Designing a nanobody against a hemerythrin family protein

The target is a hemerythrin family protein from Pseudomonadota, and the sequence shown may be only one domain of it. Proteins of this family are typically helical bundles, and many of them carry iron.

Target sequence: MLRCTIFRIMERGFANSKNDMIDLSEWKPEYSVGNTTLDNQHQKLLQLCKHVSQYQCDGTKASIETFHSILSELAFYAERHFELEEDVLRRVWYPRLQEQIQEHDAYREWLTEFLCVAMHGNIDKSTLQNYLEQWWVGHILDSDMQYSCYLKK

The binder is a nanobody, a single antibody domain that reaches its target mainly through three loops, CDR1, CDR2 and CDR3. Residues are numbered sequentially along each chain.

Starting design: QVQLQESGGGLVQAGGSLRLSCAASGNTVRNYSMGWYRQAPGKEREFVAGISPFGRTDYADSVKGRFTISRDNAKNTVYLQMNSLKPEDTAVYYCAVAQTSNWDDEGTIRYWGQGTQVTVSS

This is the structural model for those sequences.
Amino acid sequence: MLRCTIFRIMERGFANSKNDMIDLSEWKPEYSVGNTTLDNQHQKLLQLCKHVSQYQCDGTKASIETFHSILSELAFYAERHFELEEDVLRRVWYPRLQEQIQEHDAYREWLTEFLCVAMHGNIDKSTLQNYLEQWWVGHILDSDMQYSCYLKK
Amino acid sequence: QVQLQESGGGLVQAGGSLRLSCAASGNTVRNYSMGWYRQAPGKEREFVAGISPFGRTDYADSVKGRFTISRDNAKNTVYLQMNSLKPEDTAVYYCAVAQTSNWDDEGTIRYWGQGTQVTVSS
Repeated sequence: MLRCTIFRIMERGFANSKNDMIDLSEWKPEYSVGNTTLDNQHQKLLQLCKHVSQYQCDGTKASIETFHSILSELAFYAERHFELEEDVLRRVWYPRLQEQIQEHDAYREWLTEFLCVAMHGNIDKSTLQNYLEQWWVGHILDSDMQYSCYLKK
Repeated sequence: QVQLQESGGGLVQAGGSLRLSCAASGNTVRNYSMGWYRQAPGKEREFVAGISPFGRTDYADSVKGRFTISRDNAKNTVYLQMNSLKPEDTAVYYCAVAQTSNWDDEGTIRYWGQGTQVTVSS
């Protein structure tokens, strides 16, 4: 089994282009980590992030409640995904599992704090969109790609 | 890539005050918790203070009530106001960028500053 050292070089390259950010809605075959279940979950997460970004909250109570429902769906699905991903990586003895867990914890903490602030006032949608885009794209293309060779046959 | 640039260290009399600053380069630093650690000669590095992206703060028990952490996200800068300084506060102070606010686990720290010396004379 080959080690995935090539992806360390790519980590620096993606952050240097102002327009190289991945469209949240477009799945490409090169995003595969070599596990169909994880790939399907990544696709669903990107679709949920797109739904958050596209929802127009007009400030009415109903639209705010709908936006919170969309965020809750993303949060619940992400948690299920993290549980499965960590379990899969544990079973293949992925040596950087703790770094994966740390990234998942950073996401949980950030989103939890964002939701607490949003419950007490204005929803800062642009901050949320920027965070979700940077986090999920970075996680899938940088961190998750590092484990792909442990999963590919 | 993030670079951290600390300033504001120096020599101060016991009971005095000092303000440390840490300017961070990088587009995404505002999405991370930032904090301060310190290391006195012959001792292990220890957590001092931290602040989340949303302004939630944490303090070591030894500095609560005397130190105040704050951040200016427009300048990508974190500050440590240190009041009522004691000789025991003498240390090299390190700025840190963390993924989470689990400050006891230095594995959460993504970037460290070079450190700035704070010396409190009696």

Every structure and every outcome described here is computed; none has been measured at the bench.

In its modelled pose, the starting design lies across target helices rich in acidic residues: E99, E103, D105, E109 and E113. From CDR1, binder N31 packs against target Y131 and hydrogen-bonds to Q134. In CDR2, S52 hydrogen-bonds to E113, R56 forms a salt bridge with the same residue, P53 rests on W110, and F54 packs among W110, E113, F114 and V117. In CDR3, T100 sits against D105 and A106, while S101 hydrogen-bonds to E109 through both its backbone and its side chain. This design is the first baseline. Each variant below is compared with the baseline of the moment, which changes only when a variant beats it.

1. Problem: Can two CDR3 positions take more polar side chains, with S101N+G107D? Solution: The pair underperforms in silico by a wide margin, so the baseline stays. N101 keeps the backbone hydrogen bond to target E109 but loses the side-chain one. D107 gains a backbone hydrogen bond to Q102, where G107 made only slight contact. One possible reason is that D107 brings negative charge to an already acidic surface, though this pair cannot separate the two swaps.

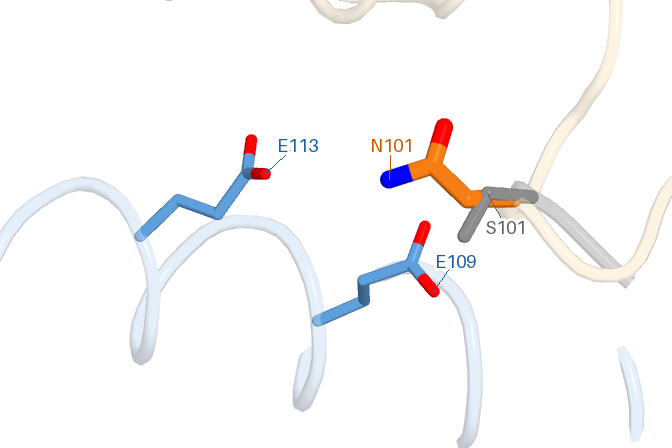
Close-up of S101N near target residues E109 and E113, with the old side chain in gray, the new one in orange and the target in blue. Dashes in these pictures mark polar contacts in a single prediction; the text goes by what most predictions agree on, which may be fewer bonds.

2. Problem: The target surface is acidic, so does a positive charge in CDR3 suit it, as in T100K? Solution: This swap is predicted to be strongly harmful, and the baseline is kept. K100 does form a salt bridge with target D105 and still packs on it, but the contact T100 had with A106 is gone. The contacts alone don't account for so large a drop; perhaps the long lysine fits poorly where a small threonine sat.

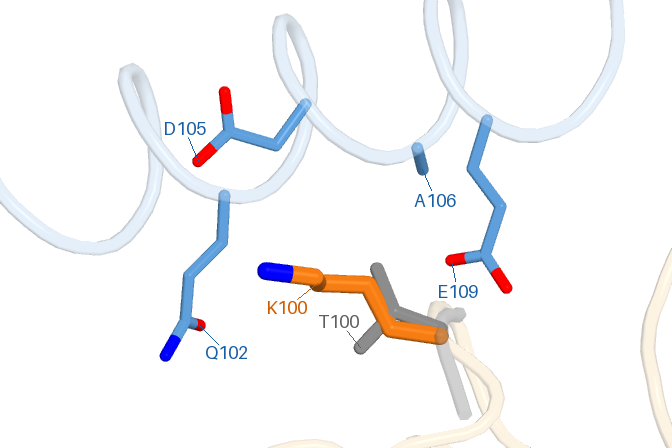
Close-up of T100K with target residues Q102, D105, A106 and E109.

3. Problem: Can the positive charge in CDR2 move from one position to another, with S52R+R56L? Solution: The variant is expected to hurt, plainly though not drastically, and the baseline holds. R52 packs on target E113 and takes up a salt bridge with it, replacing the hydrogen bond from S52. L56, however, has only a slight contact with E113, where R56 had its own salt bridge. The binder's pose also shifts. In effect one salt bridge is traded for another, which may be why nothing is gained.

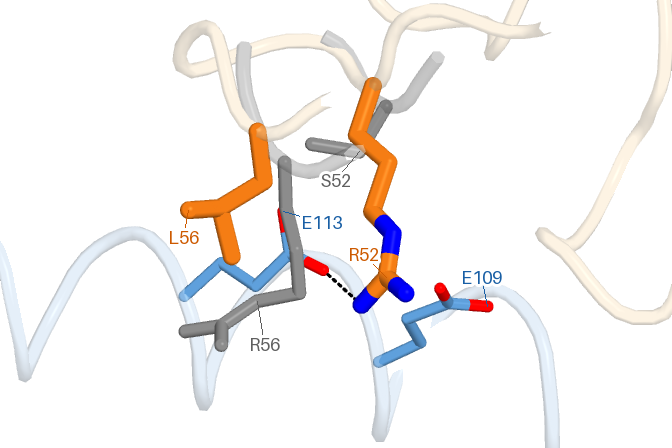
Close-up of S52R and R56L with target residues E109 and E113.

4. Problem: What if the CDR2 arginine loses its side chain while CDR3 gains an acid, in R56G+G107D? Solution: In silico this falls far below the baseline, which remains in place. The model no longer settles on a trustworthy placement, so there are no new contacts to read. In the baseline, R56 holds a salt bridge with target E113 that glycine cannot make. That loss may matter, but the two swaps came together and the blame cannot be divided.

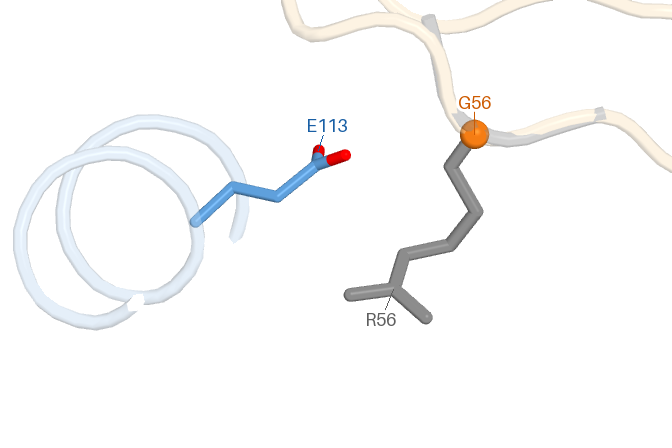
Close-up of R56G, with the variant laid onto the earlier design's pose, beside target residue E113.

5. Problem: Does the greasy tip of CDR2 need an aromatic ring, or will F54L do? Solution: The leucine variant underperforms the baseline in silico by a clear but not extreme margin, and is not carried forward. L54 still packs on target W110, E113 and F114, but no longer on V117. A likely reading is that leucine, smaller and without a ring, fills this hydrophobic spot less completely than phenylalanine.

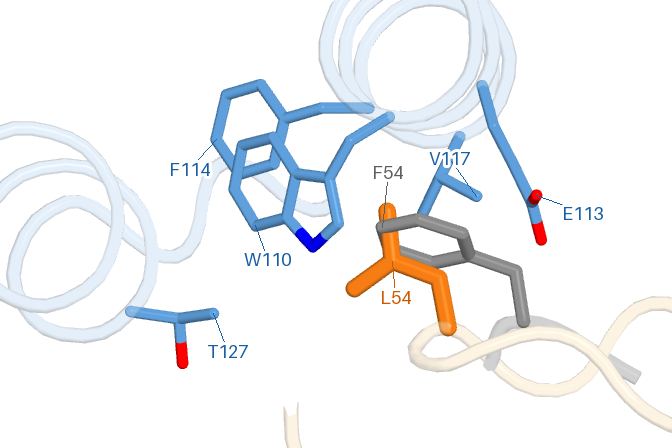
Close-up of F54L with target residues W110, E113, F114, V117 and T127.

6. Problem: Can a large aromatic residue in CDR3 find something to hold, with D104W? Solution: The swap is predicted to be harmless and no more than that, so the baseline is unchanged. Neither D104 nor W104 has a steady contact with the target. A side chain that doesn't reach the surface has little chance to alter the predicted binding, whatever its size or charge.

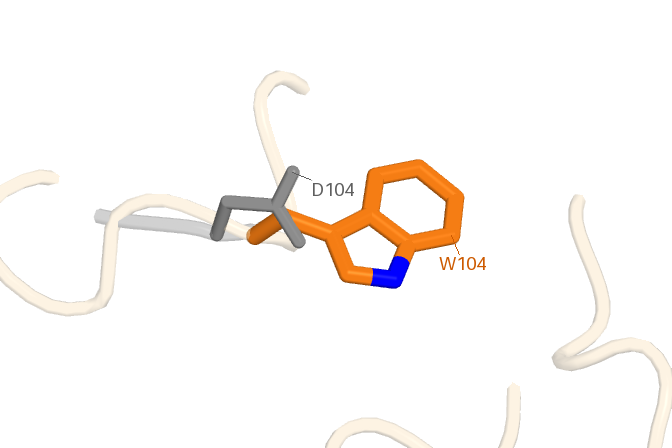
Close-up of D104W, where no target residue is close enough to be drawn.

7. Problem: How does the far end of CDR3 respond to a new acid, T108D? Solution: Very badly, according to the model: the variant is expected to hurt a great deal, and the baseline survives. T108 touches target Q102 only lightly, yet with D108 the predicted pose can no longer be trusted. Since E99 and E103 belong to the same acidic site, repulsion between like charges is a plausible cause.

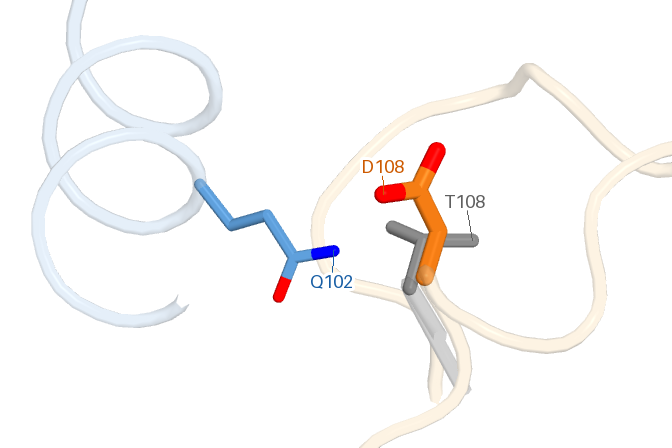
Close-up of T108D with target residue Q102.

8. Problem: If an aromatic ring sits at the tip of CDR2, would a bigger one pack better, as in F54W? Solution: No; this variant is predicted to be severely harmful, and F54 stays in the baseline. The phenylalanine's packing on target W110, E113, F114 and V117 has no reliable counterpart, because the model finds no dependable pose for W54. The bulkier tryptophan may simply be too large for the space.

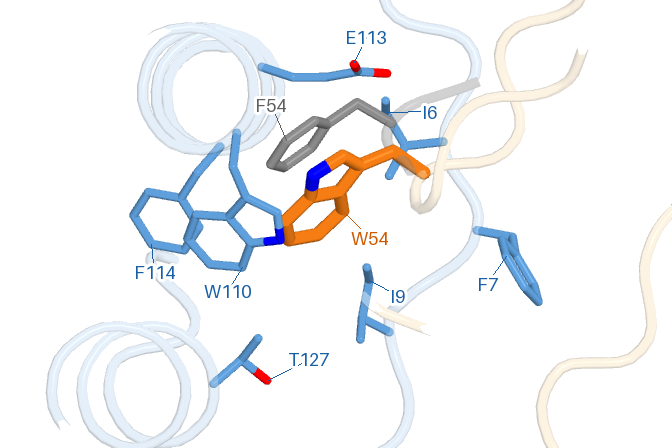
Close-up of F54W with target residues including W110, E113, F114 and T127.

9. Problem: What does S101N do by itself, without a partner? Solution: Alone it is still predicted to be harmful, though less so than when joined to G107D, and the baseline stands. N101 keeps the backbone hydrogen bond to target E109 and loses the side-chain one, while neighboring T100 now packs on E109. The asparagine side chain offers nothing in place of the lost bond, which may explain the decline. The gap between the two variants also suggests that G107D adds harm of its own.

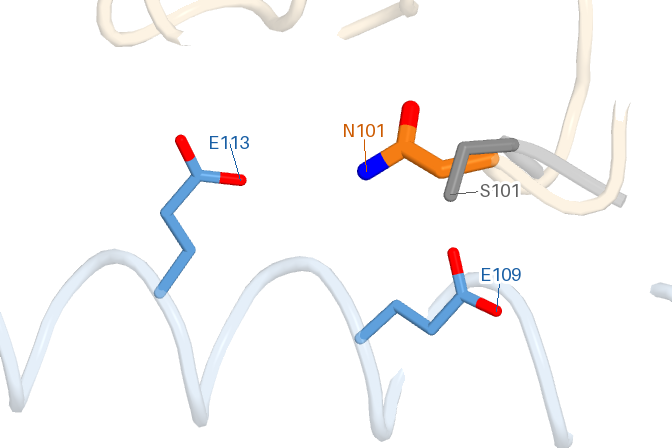
Close-up of S101N alone with target residues E109 and E113.

10. Problem: Can CDR1 turn aromatic while CDR3 turns acidic, with N31F+S101E? Solution: The double swap underperforms in silico by a large margin and is dropped. Contacts that the baseline makes through N31, to target Y131 and Q134, and through S101, to E109, cannot be traced in the variant because its pose is not reliable. Placing E101 where S101 met the acidic E109 would be expected to cause repulsion, but this pair doesn't show which swap is at fault.

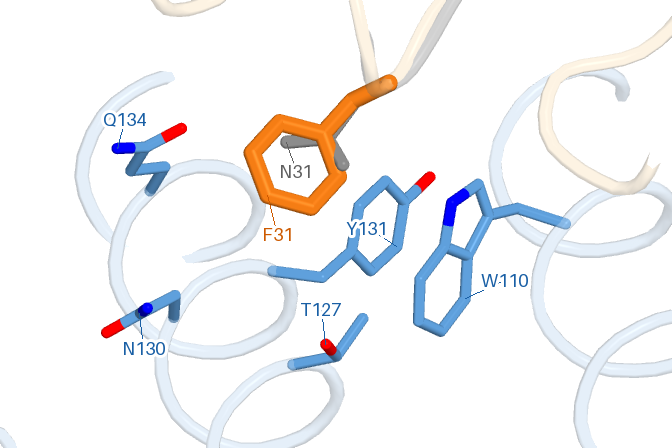
Close-up of N31F, with the variant laid onto the earlier design's pose, near target residues W110, T127, N130, Y131 and Q134.

11. Problem: Do two basic or partly basic side chains suit the acidic helices, in S52K+T100H? Solution: They are expected to hurt badly, and the baseline remains. K52 packs on target E113 and forms a salt bridge with it, more than the hydrogen bond S52 had. H100, in contrast, only grazes D105 and E109, whereas T100 packed on D105 and A106. That lost packing may outweigh the new charge pairing, though the swaps weren't tested apart.

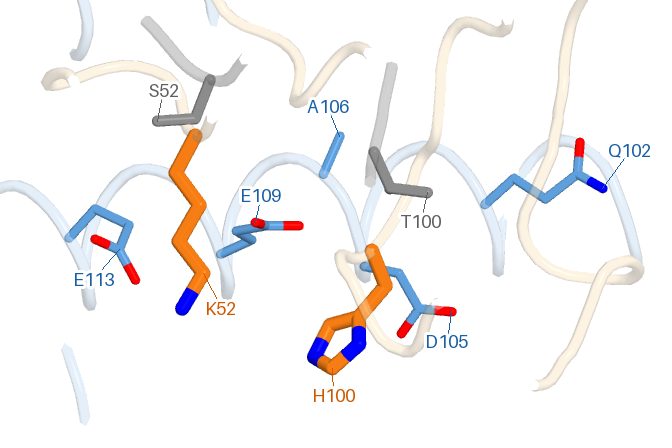
Close-up of T100H and S52K with target residues Q102, D105, A106, E109 and E113.

12. Problem: Q99, early in CDR3, has only light contact with the target; what would an aromatic residue do there, with Q99Y? Solution: The swap outperforms the baseline in silico by a plain margin, and Y99 is carried forward. Where Q99 lightly touched target Q102, E103 and A106, Y99 packs firmly on all three. Its larger, aromatic side chain probably covers more of the helix surface.

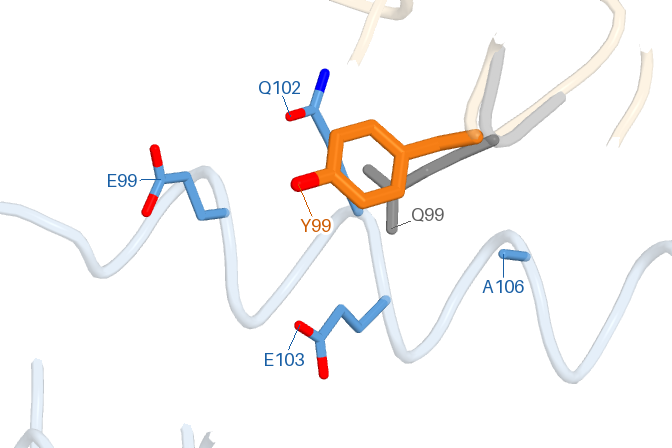
Close-up of Q99Y, with the old binder laid onto the new pose, near target residues E99, Q102, E103 and A106.

13. Problem: With Y99 in the baseline, can the serine beside E109 become greasy, as in S101I? Solution: It makes no real difference, so the swap is predicted to be harmless and the baseline is retained. I101 keeps the backbone hydrogen bond to target E109 and exchanges the side-chain bond for packing on the same residue. Y99, meanwhile, loses its packing on A106. Gains and losses seem to cancel.

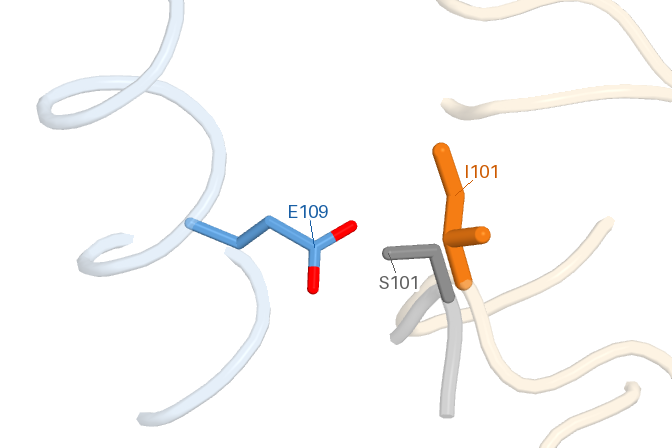
Close-up of S101I with target residue E109.

14. Problem: Does the new baseline tolerate a larger ring in CDR2 and an acid in CDR3, in F54W+Y99E? Solution: Far from it; the variant is predicted to be very harmful and goes no further. No credible pose emerges, so F54's packing on target W110, E113, F114 and V117 and Y99's on Q102, E103 and A106 are both lost from view. E99 would put a negative charge near E103, a likely source of repulsion, but the two effects can't be separated.

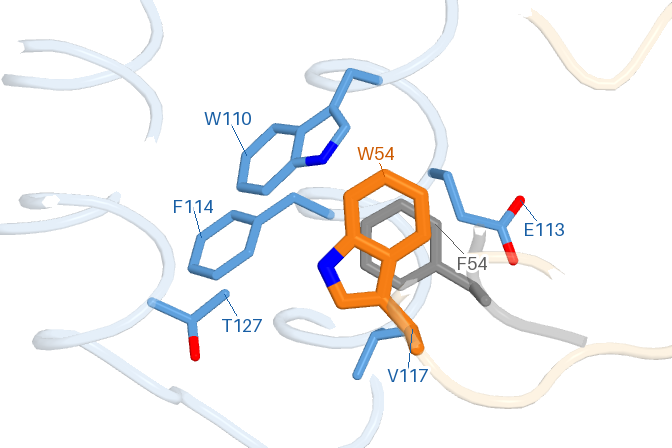
Close-up of F54W with target residues W110, E113, F114, V117 and T127.

15. Problem: Can CDR1 be reshaped with an aromatic residue and a proline, N31F+S33P? Solution: Yes, the pair is expected to help by a plain margin and becomes the new baseline. N31's hydrogen bond to target Q134 disappears, but F31 packs on W110, Y131 and Q134. P33 touches E109 only slightly, as S33 did, and the unchanged Y32 now packs on A106. Wider aromatic packing may be the reason, though neither swap can claim the gain alone.

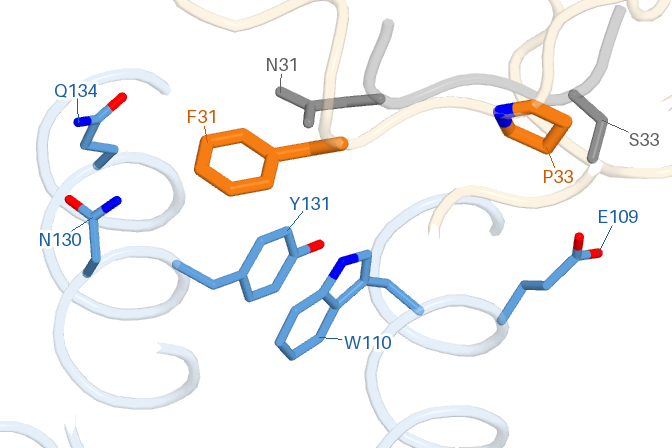
Close-up of N31F and S33P with target residues E109, W110, N130, Y131 and Q134.

16. Problem: What happens when another CDR3 acid gives way to an aromatic residue, in E106Y? Solution: Nothing of note: the variant matches the baseline in silico and doesn't replace it. Neither E106 nor Y106 has a lasting contact with the target, so the swap probably occurs too far from the surface to matter.

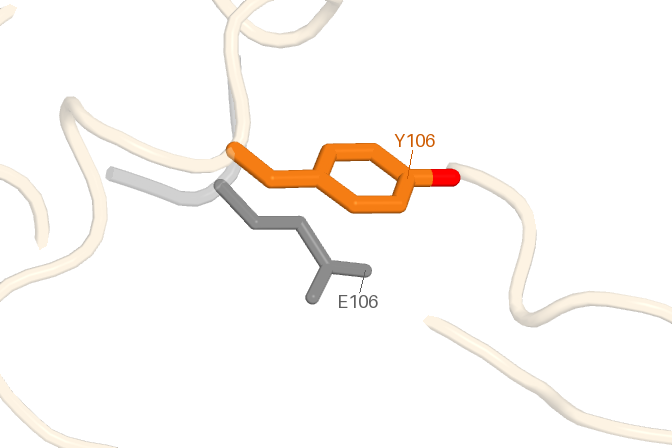
Close-up of E106Y, where no target residue is close enough to be drawn.

17. Problem: Is the small polar residue near the start of CDR1 needed, or will T28A serve? Solution: Alanine is predicted to be harmless, on a par with the baseline, which is left as it was. A28 grazes target Q134 just as T28 did. F31 picks up packing on N130, but that extra contact brings no predicted benefit. The change in size is small, which fits the flat result.

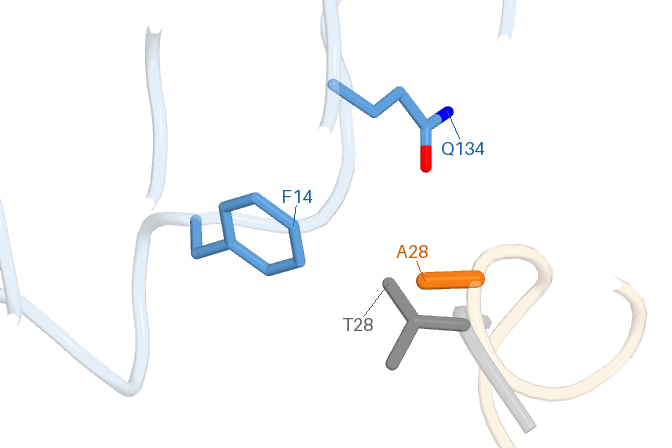
Close-up of T28A with target residues F14 and Q134.

18. Problem: Could a greasy residue at the edge of CDR1 improve the loop, with N27L? Solution: This one is expected to hurt, by a plain margin, and the baseline is kept. Neither N27 nor L27 holds a steady contact with the target. Nearby, F31 gains packing on N130 while Y32 loses its packing on A106. The harm may therefore come indirectly, through the loss at Y32.

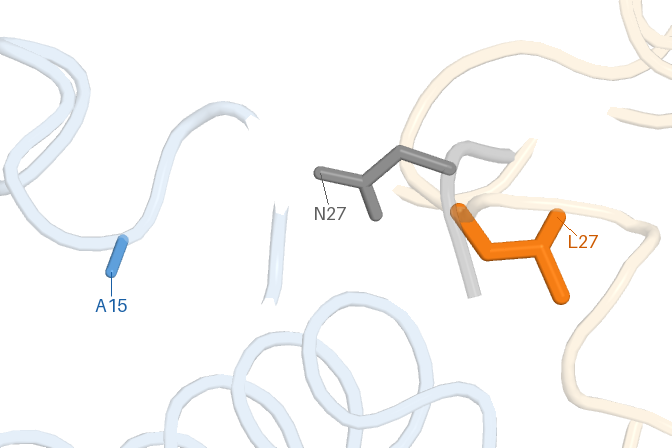
Close-up of N27L with target residue A15.

The best design overall is therefore the starting nanobody with Q99Y+N31F+S33P, predicted to be far better than the start.

Final design: QVQLQESGGGLVQAGGSLRLSCAASGNTVRFYPMGWYRQAPGKEREFVAGISPFGRTDYADSVKGRFTISRDNAKNTVYLQMNSLKPEDTAVYYCAVAYTSNWDDEGTIRYWGQGTQVTVSS

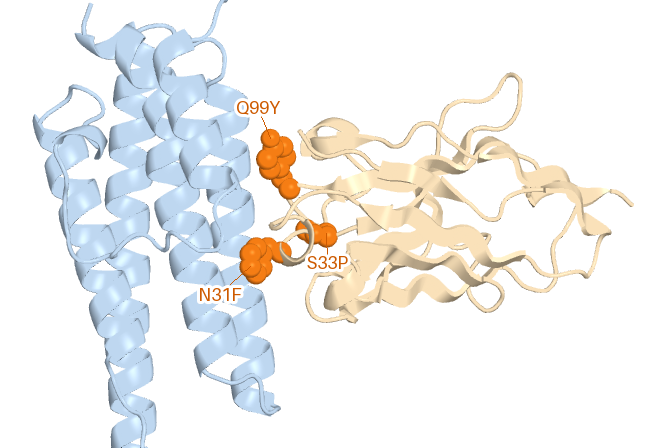
The whole final complex, with the target in pale blue, the binder in pale orange and the side chains that differ from the start as orange spheres.

What does this target want from a binder? The predictions favor aromatic packing around a few well-placed polar contacts. At position 54, phenylalanine is preferred: leucine is modelled as weaker, and both variants with tryptophan fare far worse. Tyrosine at 99 helps on its own, by packing on target Q102, E103 and A106. Phenylalanine at 31 looks favorable for W110, Y131 and Q134, but it gained only alongside S33P and failed alongside S101E.

Acidic helices don't reward every positive charge. R56, paired with E113, seems worth keeping, although it was only ever changed together with another residue. New basic residues at 52 and 100 formed salt bridges and still lost, with position 52 tested only in pairs. Small threonine remains the safest choice at 100. At 101, serine or isoleucine is predicted to serve, while asparagine is weaker and glutamate is suspect.

New acids near this surface are best avoided. T108D is harmful alone, and G107D appears in two poor pairs. Positions 104 and 106 look free to vary, as neither reaches the target, and T28 tolerates alanine. N27 is a reminder that a residue without steady contacts can still matter, perhaps by influencing its neighbors.